Fitting a nanobody to a bacterial MmcQ/YjbR protein

The surface this nanobody covers is mostly helical and rich in aspartate and glutamate, with proline-containing loops along its edges. It belongs to a bacterial DNA-binding protein of the MmcQ/YjbR family. All structures and binding effects here are computed predictions, and none has been measured.

Target: MADVSREIVERLRAICLALPEAHEQTAWTGVRWRVRTRTFAHVLLIDDGRPDAYARFVADHGPVTVVTFRAPGDELEAHRQAGPPYFVARWGRDVVGLELREDTDWDELAELLTDSFCVMAPRKLVDRVERPGPAH

Starting nanobody: QVQLQESGGGLVQAGGSLRLSCAASGNIVSINRMGWYRQAPGKEREFVAAIGRTGRTLYADSVKGRFTISRDNAKNTVYLQMNSLKPEDTAVYYCASGVRQYWGQGTQVTVSS

Co-folded model of the target and the binder:
């Protein structure tokens, strides 16, 4: 099957839908999570070098699952310098990708996706995101 | 409400070292992702380093190898160890939460030749 694994989608869903007013949408490939009309996370499978727009950033021609998200613009070059499993995509602004592997730190990914949500969301929703600690 | 308080700035000779601290207080359980940023006079604020709750670090290229970010979760404090300082490191250094919702007041670092 040329789809992202159910387990990966479920883990990302748990992270993303915990954020205020976030919603899930099937994308042209994979799954994306949005706040209002803006995407803050997108998971997809790269297989047999496709989609080319993503495959060009990863050494493995597939199958490999990637998640893309937004980062503050002044952190993009640092992500680029950090290198694999991270990559920076130049289709638009402030897009970072991560190859999901067995050693992926899901706690850190949750933090990065929360940060991406805060880049994309209206200020009032950002104010509802509890950081650096939970209200409960 | 979360308050961030930087300390450890000062005047130092080129080649020297300083250690900055950022203490978080207020209604928090633990520090999440925190970062250091700096702003020199007449310039835009720039990213310096960040550290996640899990310890993963990220550095601006201009400081990589010279600066080390670390954290002490028991004290809700993040540190920036600055070695091999250069005059171009002169700036006000700010700590901020991971989404930069909360900022400290800044601490001045001046590196003389």
């Amino acid at each position: 099957m040329a789809d992202v694994s159910r387990e990966i989608v479920e883990r990302l869903r748990a992270i993303c839908l915990a954020l205020p007013e976030a919603h899930e949408q099937t994308a042209w490939t994979g799954v994306r999570w949005r706040v209002r009309t803006r995407t803050f996370a997108h998971v997809l499978l790269i297989d047999d070098g496709r989609p080319d727009a993503y495959a060009r950033f990863v050494a493995d021609h597939g199958p490999v699952t990637v998640v893309t998200f937004r980062a503050p613009g002044d952190e993009l070059e640092a992500h680029r310098q950090a290198g694999p499993p991270y990559f920076v995509a130049r289709w638009g602004r402030d897009v970072v990708g991560l190859e999901l592997r067995e050693d992926t730190d899901w706690d850190e990914l949750a933090e990065l996706l929360t940060d991406s949500f805060c880049v994309m969301a209206p200020r009032k929703l950002v104010d509802r995101v509890e950081r650096p600690g939970p209200a409960h | 409400q979360v308050q961030l308080q930087e300390s450890g700035g000062g005047l130092v000779q080129a080649g020297g070292s300083l250690r900055l601290s950022c203490a978080a207080s207020g209604n928090i359980v633990s520090i999440n992702r925190m970062g250091w940023y700096r702003q020199a006079p007449g310039k835009e604020r720039e990213f310096v380093a960040a550290i996640g709750r899990t310890g993963r670090t990220l550095y601006a290229d201009s400081v990589k190898g010279r600066f080390t970010i670390s954290r002490d979760n028991a004290k809700n404090t993040v540190y920036l160890q600055m070695n091999s300082l250069k005059p171009e490191d002169t700036a006000v250094y700010y700590c901020a939460s991971g989404v930069r919702q909360y900022w400290g007041q800044g601490t001045q670092v001046t590196v003389s030749s």

Numbering runs sequentially along each chain, with no antibody scheme. Mutations are always in the nanobody, and each mutant is made from and compared with the template, the best design so far.

What does N32R + R56G + R100H do to the starting design?

Prediction: little net change. In CDR1, N32 only grazes the target, whereas R32 forms salt bridges with target E111 and D115. Meanwhile G56 gives up the arginine's bridge to target E108, and H100 loses the one to target D74. These changes may offset each other, and the template stays.

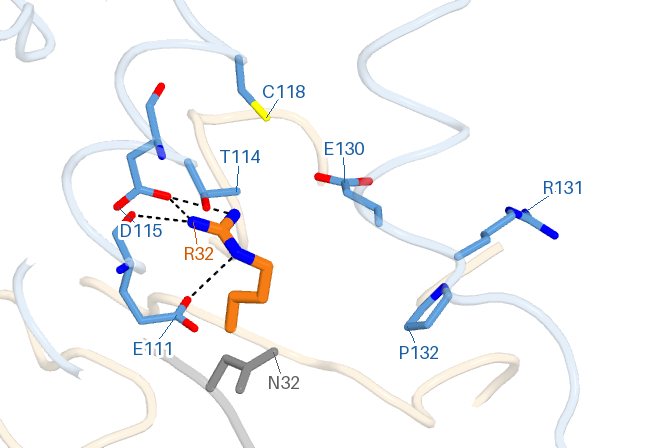
N32R near target E111, T114 and D115, with the old side chain gray, the new one orange and target residues blue. The close-ups each come from a single predicted structure, whose polar contacts are dashed; the discussion ignores those that don't recur across predictions.

What happens with L58A in CDR2?

Prediction: a large loss. L58 rests against target A78 and H79, and with alanine the complex cannot be modelled reliably. The short methyl group probably leaves this patch uncovered.

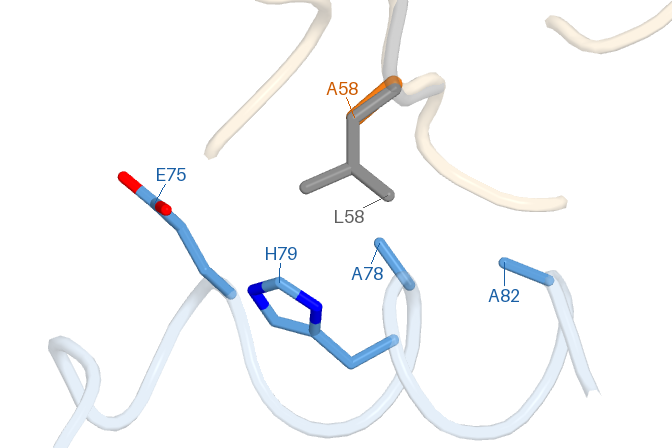
L58A laid onto the template's pose, near target E75, A78, H79 and A82.

How does V99I fare in CDR3?

Prediction: essentially a tie, so valine stays. V99 lies against target D115 and C118, while isoleucine meets T114 in a shifted pose. Nanobody R53 picks up a salt bridge to target D105, but R100 loses its bridge to target D74.

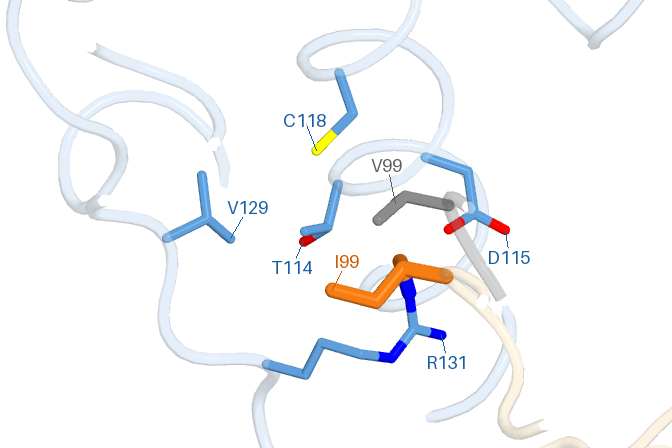
V99I beside target T114, D115 and C118.

Does Y59F make a difference?

Prediction: no real gain or loss. Either ring only brushes target A78, so the tyrosine hydroxyl seems to matter little. The template is unchanged.

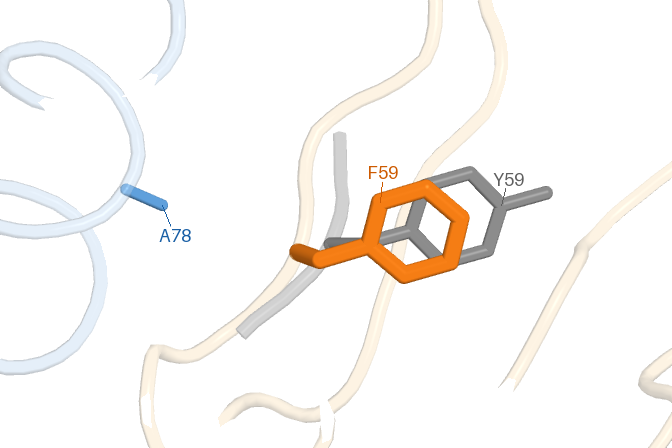
Y59F beside target A78.

What about R56W + Y59R + Q101R?

Prediction: this mutant suffers a large loss and has no dependable pose. It gives up R56, which lies against target Y86 and pairs with E108, and Q101, which hydrogen-bonds to target D127. Glycine was tolerated at 56 in another combination, so tryptophan's bulk is a possible culprit, but the three mutations cannot be separated.

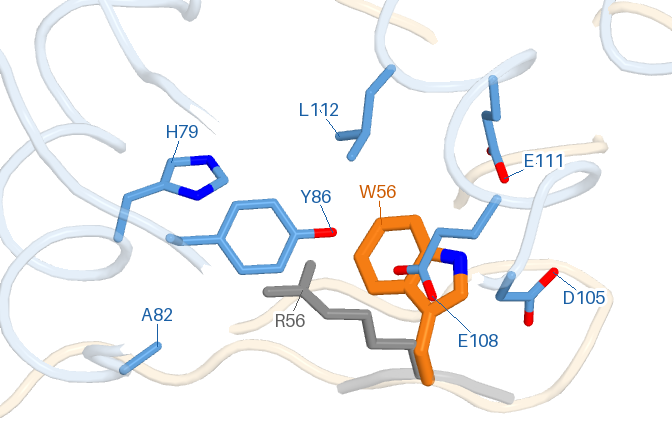
R56W laid onto the template's pose, near target H79, Y86 and E108.

How does L58Y compare?

Prediction: a loss, with the binding arrangement left uncertain. Tyrosine is larger and more polar than the leucine that covers target A78 and H79. Since alanine also loses, this spot appears to suit a medium-sized nonpolar side chain.

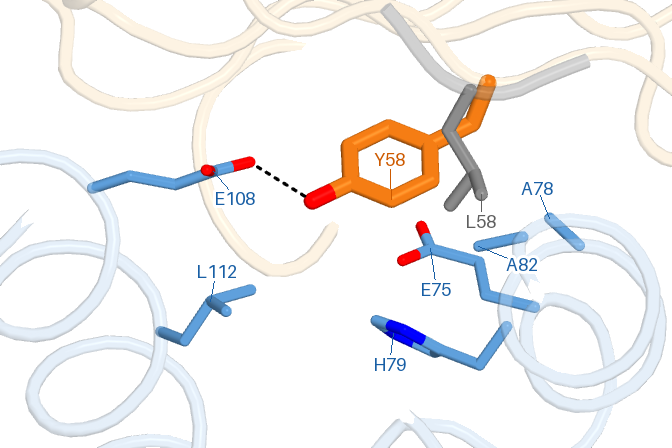
L58Y near target E75, A78, H79 and E108.

What comes of I31T + R56K + R100L?

Prediction: the combination brings a loss. T31 skims the target's tail, where I31 had no stable contact. K56 pairs with target D105 instead of E108, and L100 gives up arginine's contacts with target P72 and D74. The pose moves, and nanobody Y37 and Q101 lose hydrogen bonds, so no single mutation can be blamed.

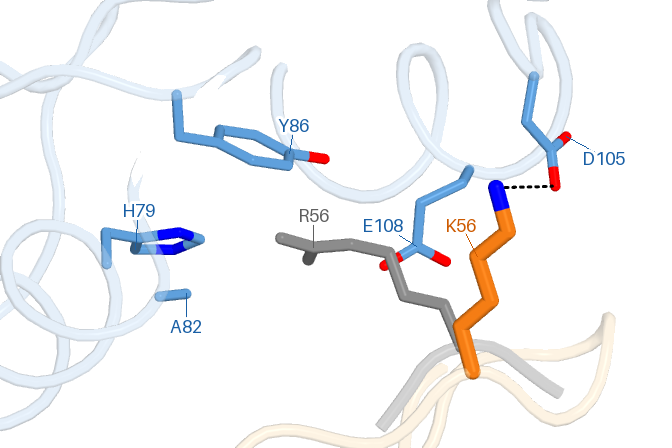
R56K near target Y86, D105 and E108.

Does S30T change anything?

Prediction: binding stays about level, and serine is retained. S30 just reaches target P132 and G133, and threonine makes no lasting contact, suggesting a peripheral position.

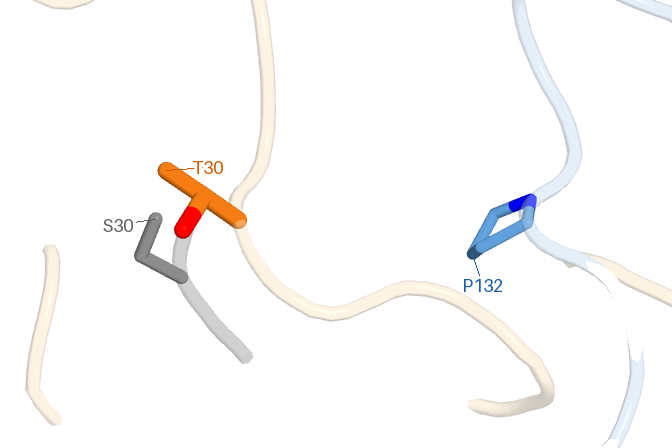
S30T near target P132.

What does V99F do?

Prediction: a gain, making this mutant the template. Phenylalanine keeps valine's contact with target D115 and trades C118 for T114 and V129. The broad ring probably covers this surface better than valine or isoleucine can. The gain comes despite nanobody R53 and Q101 losing hydrogen bonds.

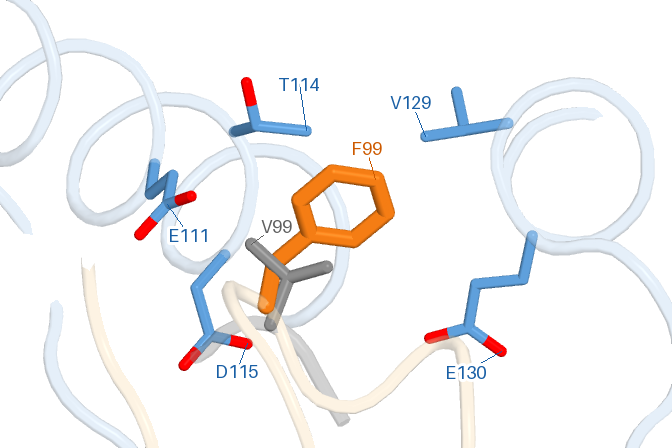
V99F near target T114, D115 and V129, with the old nanobody laid onto the new pose.

With F99 in place, how does N32F + T57I + Q101H perform?

Prediction: a further gain, and all three mutations are carried forward. Position 32 moves from target E111 to P132, whose ring is a natural partner for phenylalanine. I57 lightly meets target A82, which threonine did not, and H101 settles against target R131, which glutamine only grazed. The pose also shifts, bringing nanobody R53 against target D105 and E108. Credit belongs to the set as a whole.

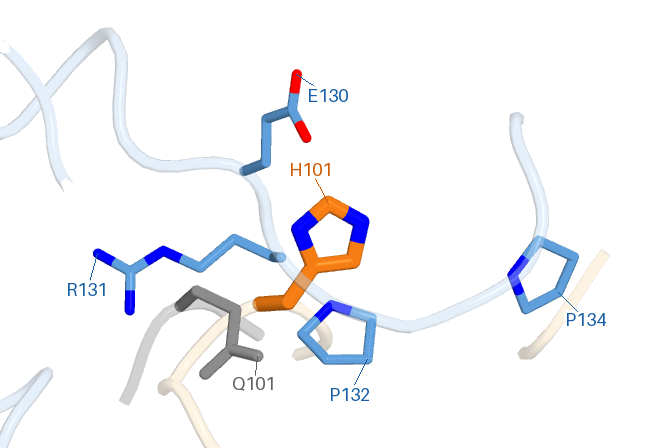
Q101H near target E130, R131 and P132.

What is the effect of F32Y + I57V + Y102R?

Prediction: a large loss, with no trustworthy pose. The mutant adds a hydroxyl to the ring lying on target P132, shortens the side chain near target A82, and replaces a tyrosine beside the target's tail with a positive charge. Any of these could contribute.

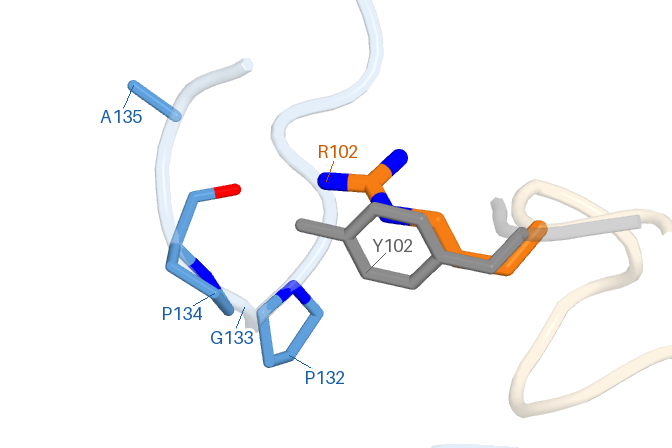
Y102R laid onto the template's pose, near target P132, G133 and P134.

What happens with R33G in CDR1?

Prediction: the loss is large, and the nanobody no longer finds a convincing position. R33 forms a salt bridge with target E75 and a backbone hydrogen bond with target E111. Glycine removes a positive charge facing an acidic surface and may also loosen the loop.

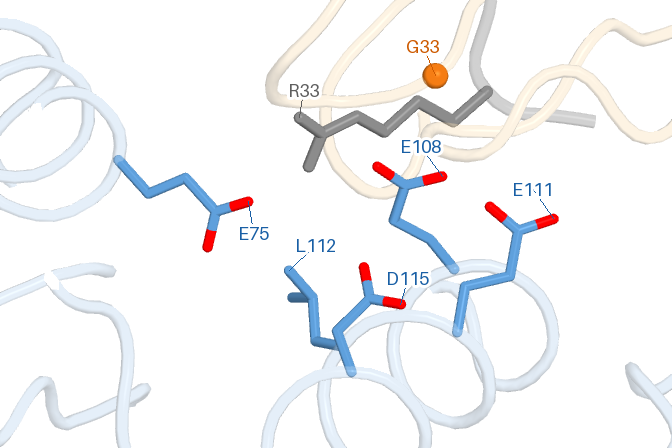
R33G near target E75, E108, E111 and D115.

How does Y102I fare?

Prediction: a large loss. Y102 makes only glancing contact with target P132, G133 and P134, and isoleucine brushes P132 alone. Elsewhere, nanobody R33 gains a bridge to target D115 while R53 leaves target E108. These modest changes do not account for the size of the loss.

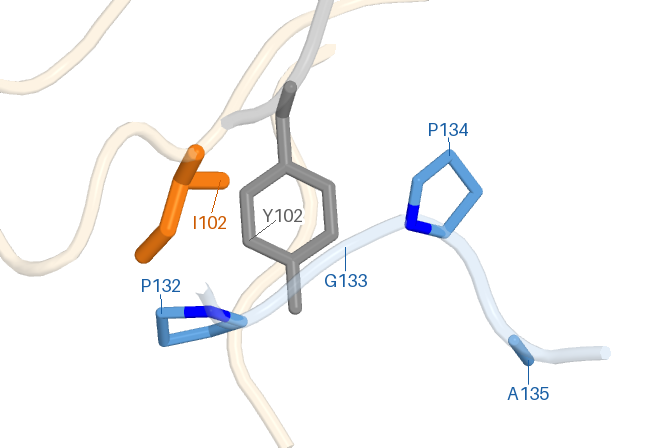
Y102I beside target P132, G133 and P134.

And Y102N?

Prediction: this is a loss too. Asparagine sits against target G133, but nanobody R53 loses its packing on target D105 and E108, and T54 loses its hydrogen bond to target E108. Every mutant replacing Y102 has lost ground, so the tyrosine may help hold the nanobody's shape or orientation.

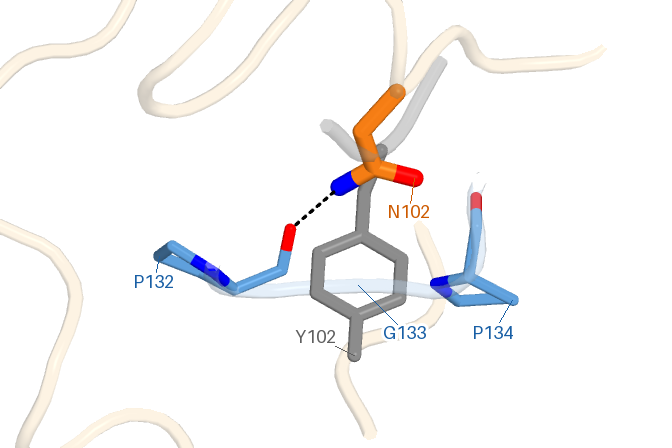
Y102N near target P132, G133 and P134, with the old nanobody laid onto the new pose.

Does I31V matter?

Prediction: it produces a loss. I31 only grazes target E111, and valine has no stable contact. The pose shifts, taking nanobody R53 off target D105 and F99 off target E111. Isoleucine may support CDR1 from within, which would also fit the loss in the mutant containing I31T.

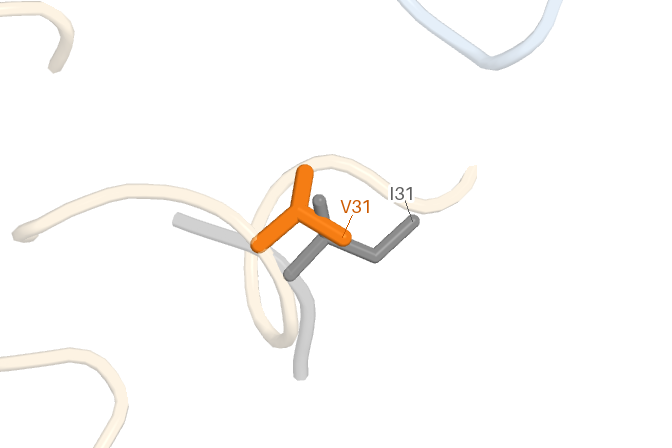
I31V, with no target residue close enough to be drawn.

What does G52L do in CDR2?

Prediction: a large gain, and the mutant becomes the template. Glycine hardly reaches target E108, whereas leucine packs against it. Glutamate has a nonpolar stem beneath its charged tip, and leucine plausibly fills the empty space beside it. Nearby, nanobody R56 gains packing on target A82 and loses a hydrogen bond to target H79.

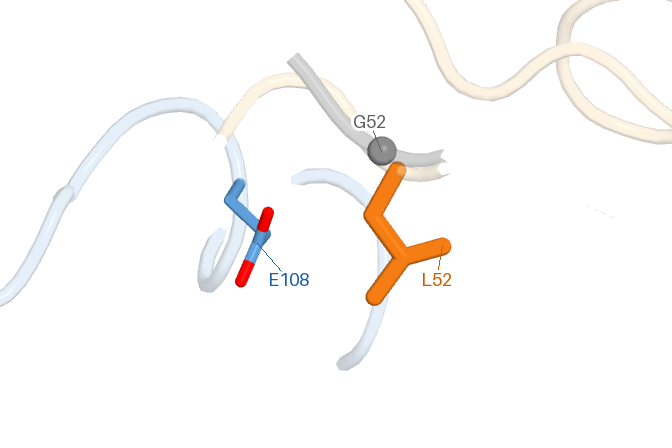
G52L beside target E108.

The best design overall is this mutant, which carries N32F + G52L + T57I + V99F + Q101H. It shows a large predicted gain over the start, and its interface is modelled with confidence.

Final nanobody: QVQLQESGGGLVQAGGSLRLSCAASGNIVSIFRMGWYRQAPGKEREFVAAILRTGRILYADSVKGRFTISRDNAKNTVYLQMNSLKPEDTAVYYCASGFRHYWGQGTQVTVSS

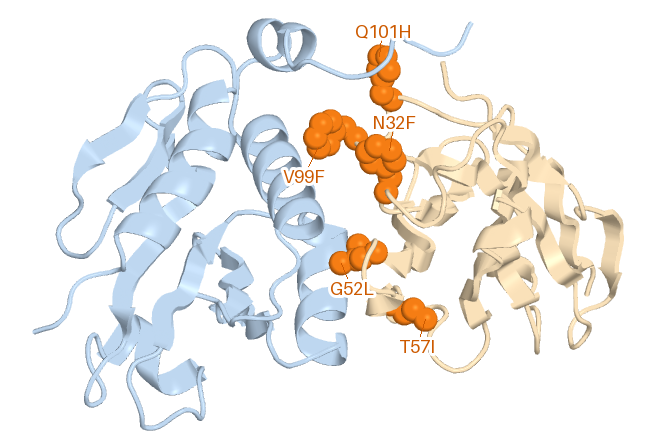
The whole final complex, with the target pale blue, the nanobody pale orange and side chains that differ from the start as orange spheres.

So what does this target want from a binder? The predictions favor positive charges facing its acidic helices, with well-fitted nonpolar side chains among them. Arginine at nanobody position 33, paired with target E75, has the clearest support among the charges. In the final model R100 also pairs with target E75, R53 pairs with target D105 and D107, and T54 hydrogen-bonds to target E108, though these are not tested individually.

For packing, the predictions favor leucine at 52 against target E108, leucine at 58 over target A78 and H79, and phenylalanine at 99 against target D115. Nanobody F32, which ends up against target E111, is supported only as a set with I57 and H101.

The models argue against removing R33, swapping L58 for a much smaller or larger residue, and replacing I31 or Y102, even though those two make little direct contact. Conservative changes at 30 and 59 offer no predicted advantage.